Substitutions in a minibinder against a Streptomyces DUF6177 family protein

The target was a DUF6177 family protein from Streptomyces, with the sequence: MRTRHPADEDLILGRALETAWQHLTGTPPAGWSTAEPVNLPWNTRQLTDLARSRAPRPTWLVAVGHPDHPAIATVRIARTPAGVEEDITLTAGYRKDDTPPLQIIEPLAAALTAEHDLTTMLASLRAARGDLTIPPHFETPAVPISFTLGSAAVGEVGLAHALRPPLSLPPTRLGPSAESALHYPLGDGTHPQAWNVLQQLTEHLRRAAAADRR

The starting minibinder had the sequence: MILLTLQAYVSLEKYKKIMEYKDAIKKYANNFSQLRKYLKENGVSDDDIDAIMTFARYEKAAEDYFKKFLN

A model of the two together, with the target as the first chain:
Amino acid sequence: MRTRHPADEDLILGRALETAWQHLTGTPPAGWSTAEPVNLPWNTRQLTDLARSRAPRPTWLVAVGHPDHPAIATVRIARTPAGVEEDITLTAGYRKDDTPPLQIIEPLAAALTAEHDLTTMLASLRAARGDLTIPPHFETPAVPISFTLGSAAVGEVGLAHALRPPLSLPPTRLGPSAESALHYPLGDGTHPQAWNVLQQLTEHLRRAAAADRR
Amino acid sequence: MILLTLQAYVSLEKYKKIMEYKDAIKKYANNFSQLRKYLKENGVSDDDIDAIMTFARYEKAAEDYFKKFLN
Repeated sequence: MRTRHPADEDLILGRALETAWQHLTGTPPAGWSTAEPVNLPWNTRQLTDLARSRAPRPTWLVAVGHPDHPAIATVRIARTPAGVEEDITLTAGYRKDDTPPLQIIEPLAAALTAEHDLTTMLASLRAARGDLTIPPHFETPAVPISFTLGSAAVGEVGLAHALRPPLSLPPTRLGPSAESALHYPLGDGTHPQAWNVLQQLTEHLRRAAAADRR
Repeated sequence: MILLTLQAYVSLEKYKKIMEYKDAIKKYANNFSQLRKYLKENGVSDDDIDAIMTFARYEKAAEDYFKKFLN
């Protein structure tokens, strides 16, 4: 998931990650660091101060969950011409017998777009191997299950156009009609064709955005 | 184990581009400065380098982390 914030001395980073972690596991992150070991208690003021001290160089950090709810994230914090960007990759692990809480992704998308300047979020599923090892990331790629487009990008595309993708499943509107974000279901995580569905969706969105700029 | 990942938008085309460098990502998994240098020397664009580095850093961290939950 990616956020983009106006540069502001009052900006606190890591809040989007807290919100996502809470939805996936019921708790905030347990620890963070920029290097091994990942053992600093989770503290958004400390990581924000570190990122500011390193600017204009990007800051890379890792966050980890409590052992009972295994999860890990990497965060790239960077200053861009359009604002301060958080590029977050968060993975939560579930036992084979557990169902991932997929029903929370849409409420999470709503919270992130309303409160945390979400620009995009791609959700995907990946199975670990039967021997309980994580497969090399090139053998079994993740399968997309949903895509969320933030309200700024929806406004650039045009809401009416964004609501009519060349997809069989309709999107869900998030937030008020004047500043709607959109959540697009892509599948249940069992069919790699979801990548082609995502490509069709994003090409549809890109054409409209380019036309509006002219 | 079933892994649910939330990430920034990644196009299929960008993902395929990242996969072109899978051997370099594996080779330099413990030295991201050398990975970045390798990519620059191979004429990779700055945008593609950033995507490859983001993927590589995440995959290393996730692999090391989840090992301890797999007996």

All structures and changes in binding described here were predicted by a model, not measured in the laboratory.

The first step changed A to P at binder position 8, a loop residue resting against target R2. With this substitution in place, the binder was predicted to hold the target about as before, and the starting design remained the parent, the best design so far. Proline also reached target M1 and D87, to no evident benefit.

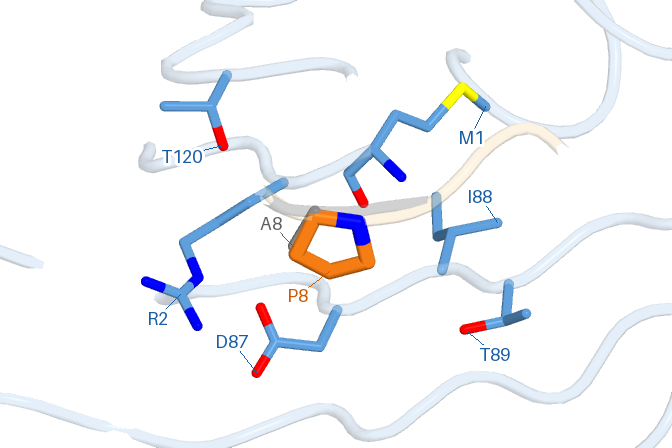
A to P at position 8 near target M1, R2 and D87, with the old side chain gray, the new one orange and target residues blue. Here and below, any dashes link polar atoms that lie close in one sampled model; a bond that most other predictions lack is treated as absent in the text.

The second step combined L to M at position 4, L to W at position 6 and A to F at position 8. In the binder's strand, L4 touched target Y94, L102, I105 and L125, and L6 touched L24, M121 and A123; binder A8 met R2. These substitutions severely undermined the modelled interaction and were discarded. Positions 4 and 6 lost their backbone hydrogen bonds to target A92 and L90, suggesting that the new side chains together disrupted strand pairing.

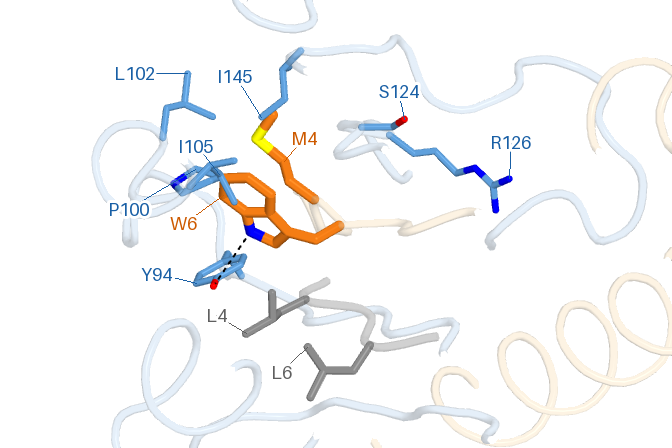
L to W at position 6 and L to M at position 4 near target Y94, P100 and I105, with the old binder laid onto the new pose.

The third step changed D to E at position 50, in the binder's third helix, where aspartate formed a salt bridge with target R76. Predicted binding was essentially unchanged relative to the parent, which was retained. Glutamate only grazed R76, so the bridge was probably dispensable.

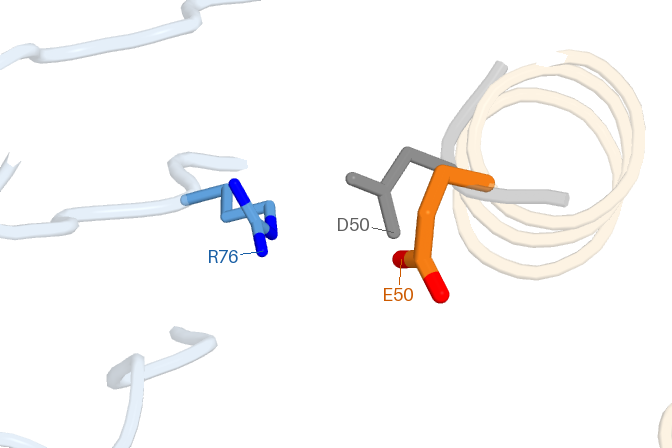
D to E at position 50 beside target R76.

The fourth step combined M to V at position 1, V to W at position 10 and Y to N at position 58. Binder M1 touched target G93, loop residue V10 skirted W195, and Y58, in the third helix, lay against T74, T89 and T91. According to the model, the set likely diminished binding, and it was dropped. Valine reached target R95 and L132, while tryptophan remained peripheral. Asparagine hydrogen-bonded to target T74 and T89 but lost the bond to T91, a possible cost that was not isolated.

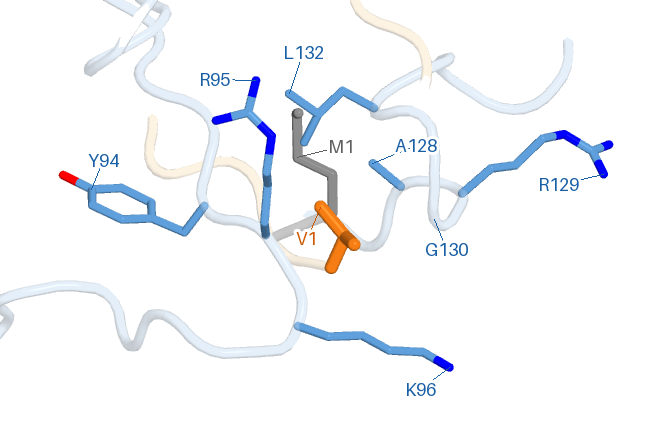
M to V at position 1 near target R95, A128 and L132.

The fifth step changed F to P at position 55, a third-helix residue lying against target H137 and F138. Predicted affinity went down, and phenylalanine was kept. Proline barely reached H137; it probably both sacrificed aromatic packing and, lacking an amide hydrogen, strained the helix.

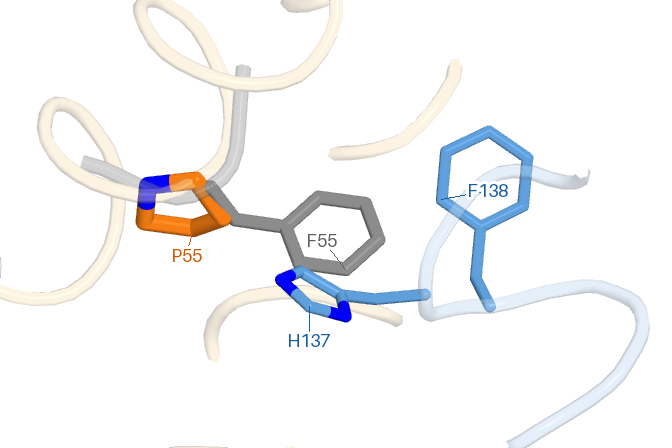
F to P at position 55 beside target H137 and F138.

The sixth step combined L to F at position 12 and I to L at position 25, in the first helix, with R to M at position 57, in the third. The old residues touched target W195, F138 (faintly) and W60, respectively. Once these were replaced, the binder was predicted to bind more loosely, and the parent stood. Positions 12 and 25 had no stable partners, methionine moved to target T34, A35 and V62, and binder Y9 lost its hydrogen bond to target T202. Any of these changes may have contributed.

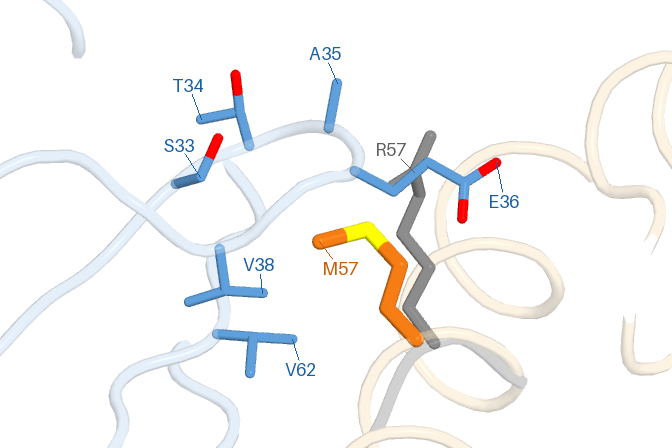
R to M at position 57 near target T34, A35 and V62, with the old binder laid onto the new pose.

The seventh step changed E to A at position 59, where the third-helix glutamate touched and hydrogen-bonded to target H137. Owing to this substitution, the predicted interaction was reinforced, and the variant became the parent. Alanine only brushed H137, so the contacts did not explain the gain. Possibly, partly burying a carboxylate had cost more than its hydrogen bond returned.

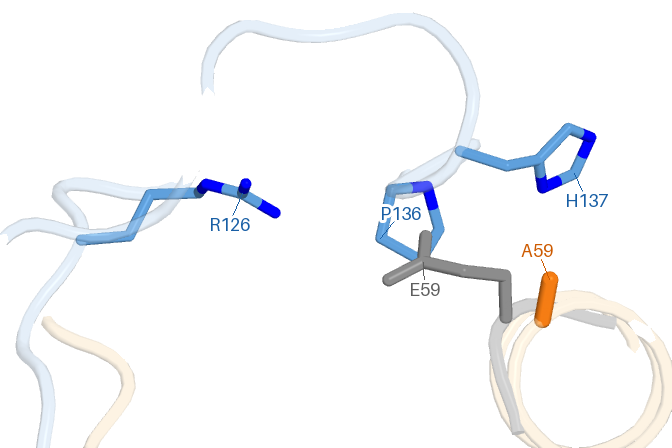
E to A at position 59 near target R126, P136 and H137.

The eighth step combined L to F at position 3, I to L at position 25 and K to R at position 26. Binder L3, in the strand, touched target T91 and A128; in the first helix, K26 touched target F138 and I25 had no consistent partner. Computed binding was judged about level with the parent, which was retained. Phenylalanine added target G93, and position 25 replaced position 26 against F138, apparently an even exchange.

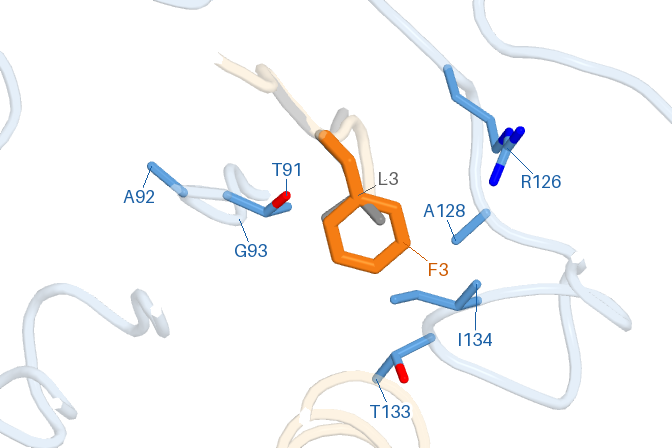
L to F at position 3 near target T91, G93 and A128.

The ninth step changed M to Q at position 1, where the strand began against target G93, Y94 and L132. The model indicated that binding was likely unaffected, and methionine stayed. Glutamine kept the contact with target Y94 and the backbone hydrogen bond to A128, which may have mattered more than side-chain identity.

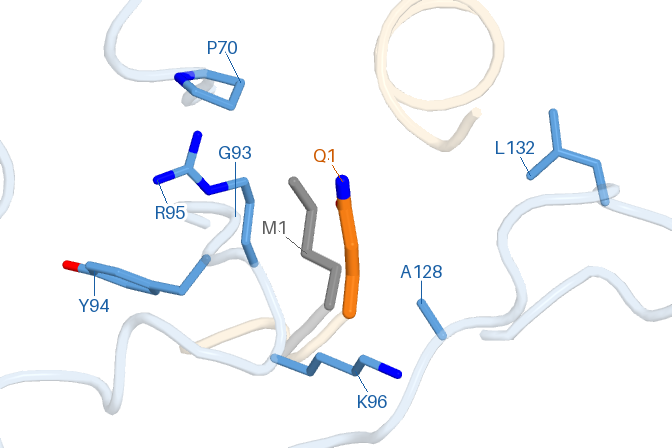
M to Q at position 1 near target Y94, A128 and L132.

The tenth step combined L to N at position 4, Y to F at position 9 and K to L at position 22. Binder L4 touched target Y94, I105 and L125, loop residue Y9 lay among target T120, F147, L198 and T202, and first-helix K22 met target F138. Predicted affinity fell sharply, and the set was discarded. The model could not place the binder reliably, so no new contacts could be read. A polar amide in the hydrophobic site of position 4 was a plausible but unproven cause.

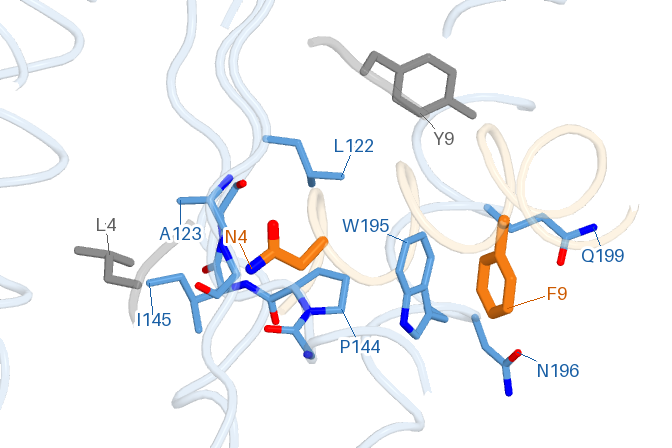
L to N at position 4 and Y to F at position 9 near target L122, I145 and W195, with the variant laid onto the parent's pose.

The eleventh step combined M to R at position 1, L to A at position 3 and D to E at position 50. Binder M1 touched target G93, Y94 and L132, L3 touched T91 and A128, and D50 now lacked a stable partner. With these substitutions adopted, the binder was expected to hold the target more loosely, so none was kept. Arginine hydrogen-bonded to the backbone of target G130, while alanine stayed paired with R126 but left T91 and A128. Since positions 1 and 50 had each tolerated a single substitution, lost bulk at position 3 was a reasonable suspect, though arginine could not be excluded.

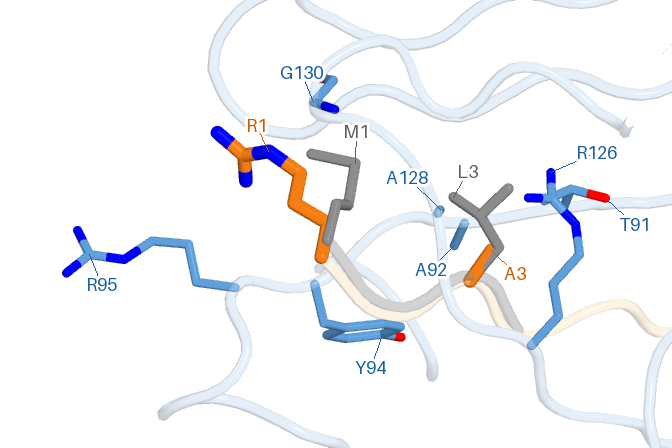
M to R at position 1 and L to A at position 3 near target T91, R126, A128 and G130.

The twelfth step combined T to W at position 5, A to R at position 8 and R to S at position 57. Binder T5, in the strand, hydrogen-bonded to target T91 and S124, while A8 and R57 touched target R2 and W60. Through these substitutions the computed interaction was greatly undermined, and the parent remained. Tryptophan preserved the hydrogen bonds, but serine lost W60, and the new arginine formed a salt bridge with target D87 while approaching R2. Charge repulsion and lost packing may have outweighed that bridge.

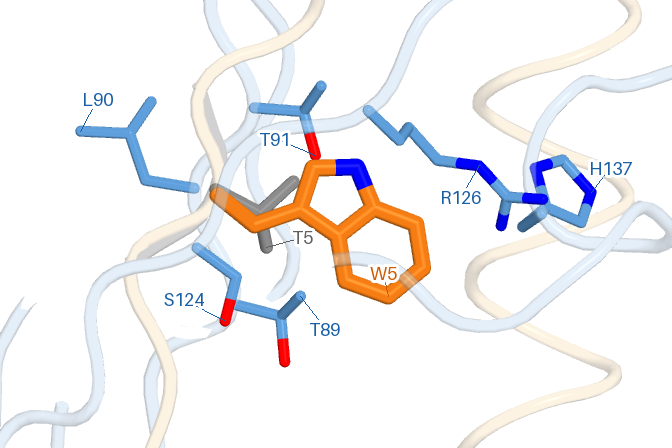
T to W at position 5 near target T91, S124 and H137.

The thirteenth step changed L to I at position 4, which touched target Y94, I105 and L125. Binding was predicted to be about unchanged relative to the parent, and leucine stayed. Isoleucine kept the backbone bond to target A92 and settled against L24, Y94, P100 and L102, suggesting that a similarly sized aliphatic residue sufficed.

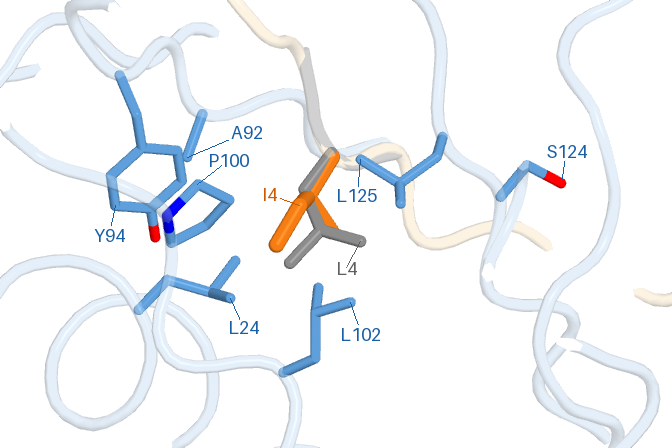
L to I at position 4 near target L24, A92, Y94 and L102.

The fourteenth step combined L to I at position 3, Y to E at position 15 and K to P at position 26. Binder L3 touched target T91 and A128, while Y15 and K26, in the first helix, met target W195 and F138. By the model's account, the set likely diminished binding greatly, and it was dropped. Isoleucine preserved the contacts of position 3, but both helical positions disengaged. Lost aromatic packing and a proline within the helix were the likelier causes.

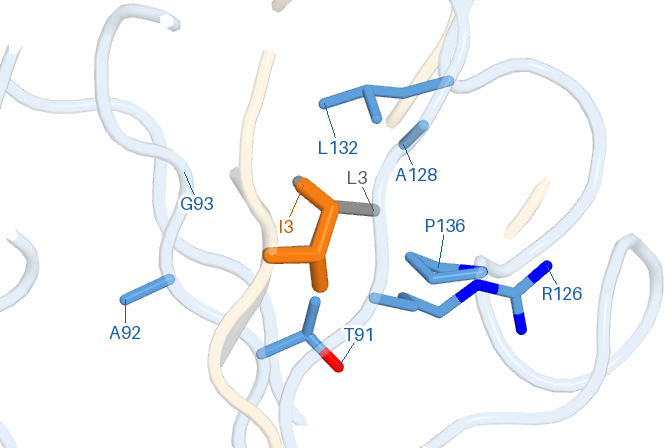
L to I at position 3 near target T91, R126 and A128.

The fifteenth step combined Y to F at position 9, T to I at position 54 and Y to H at position 58. Binder Y9 and Y58 hydrogen-bonded to target T202 and T91, respectively, and T54, in the third helix, touched target W60. Predicted affinity went up, and this variant became the parent. Phenylalanine lost the bond to T202 but kept its packing, and isoleucine touched target W60 and D87. Histidine hydrogen-bonded to target T74, T91 and the backbone of T89. A polar ring plausibly suited this threonine-rich surface, and a hydrophobic residue suited W60, but no substitution could be credited alone.

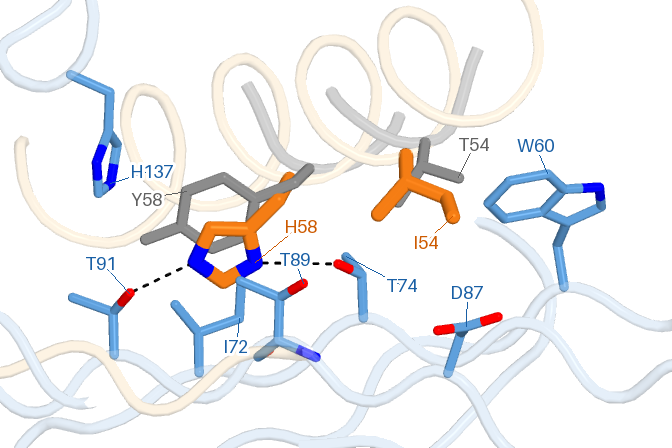
Y to H at position 58 and T to I at position 54 near target W60, T74, D87, T89 and T91.

The sixteenth step changed L to R at position 6, which paired with the backbone of target L90 and touched M121 and A123. Once arginine was introduced, the binder was predicted to bind far more loosely, and leucine was kept. The binder shifted, arginine only grazed target M1, and positions 1 to 3 lost their backbone bonds to the target. The nonpolar site probably could not accommodate a long, charged side chain.

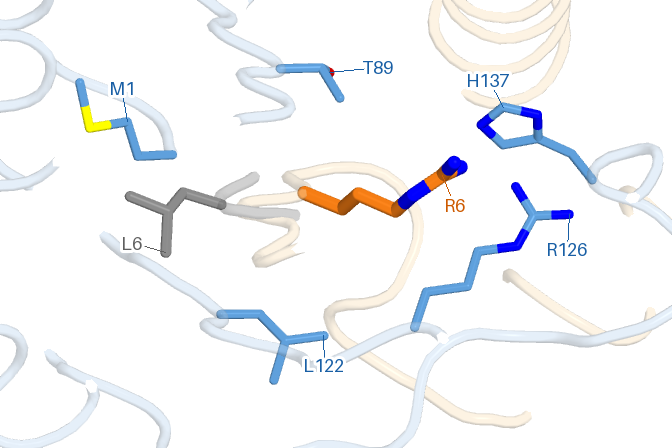
L to R at position 6 near target M1, T89 and L122, with the old binder laid onto the new pose.

The seventeenth step changed F to M at position 69, where the third helix met target P67 and P70. The substitution left the modelled interaction essentially undisturbed and was not carried forward. Methionine touched the same prolines, suggesting that an aromatic ring was unnecessary there.

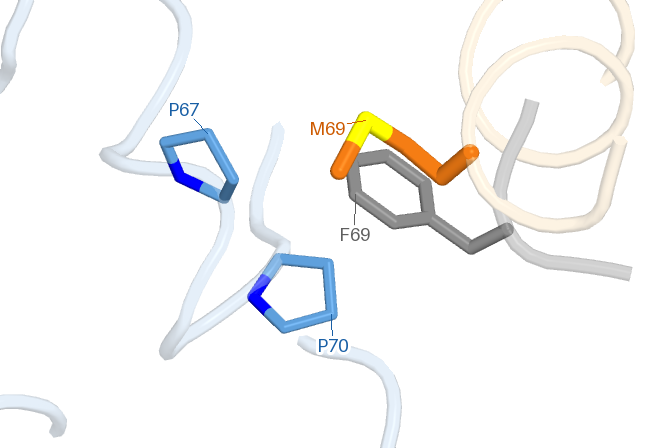
F to M at position 69 beside target P67 and P70.

The eighteenth step combined I to V at position 2, L to K at position 6 and A to G at position 8. Binder I2 paired with target Y94 and touched P100, L6 paired with L90, and A8 met R2. Predicted binding was much weakened relative to the parent, and the set was discarded. The strand slipped, with valine now pairing with target R126 and lysine with L122, while glycine made no lasting contact. As with arginine, a charge at position 6 was the likely cause, although it was not isolated here.

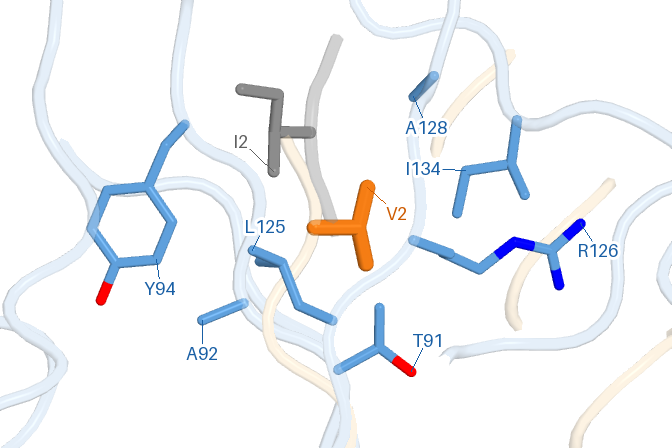
I to V at position 2 near target T91, Y94 and R126.

The best design came from the fifteenth step and carried Y to F at position 9, T to I at position 54, Y to H at position 58 and E to A at position 59. It was predicted to bind far better than the starting design, with a confidently modelled interface.

Its sequence was: MILLTLQAFVSLEKYKKIMEYKDAIKKYANNFSQLRKYLKENGVSDDDIDAIMIFARHAKAAEDYFKKFLN

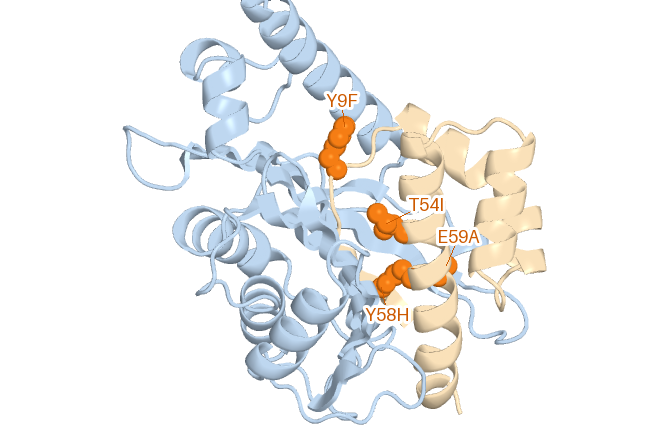
The final complex, with the target pale blue, the binder pale orange and side chains that differ from the start as orange spheres.

Overall, the predictions favored a binder whose first seven residues paired through the backbone with the target, chiefly along L90 to Y94 and L122 to A128. This strand did best with leucine at position 6, leucine or isoleucine at position 4 and, probably, a sizeable hydrophobic residue at position 3. Beyond it, the favored designs had alanine or proline at position 8, an aromatic ring at position 9 against target F147 and L198, and binder L12 and Y15 against target W195.

In the third helix, the predictions favored phenylalanine at position 55 and alanine at position 59 beside target H137 and F138. Isoleucine at position 54 and a hydrogen-bonding histidine at position 58 were supported only together with phenylalanine at position 9. Binder Y65 and F66 covered target P70 and I72 but were never varied, while positions 1, 50 and 69 allowed some latitude. The predictions disfavored positive charge at position 6 and proline at helical contact sites and, less certainly, a polar residue at position 4 or a bulky or positive one facing target R2.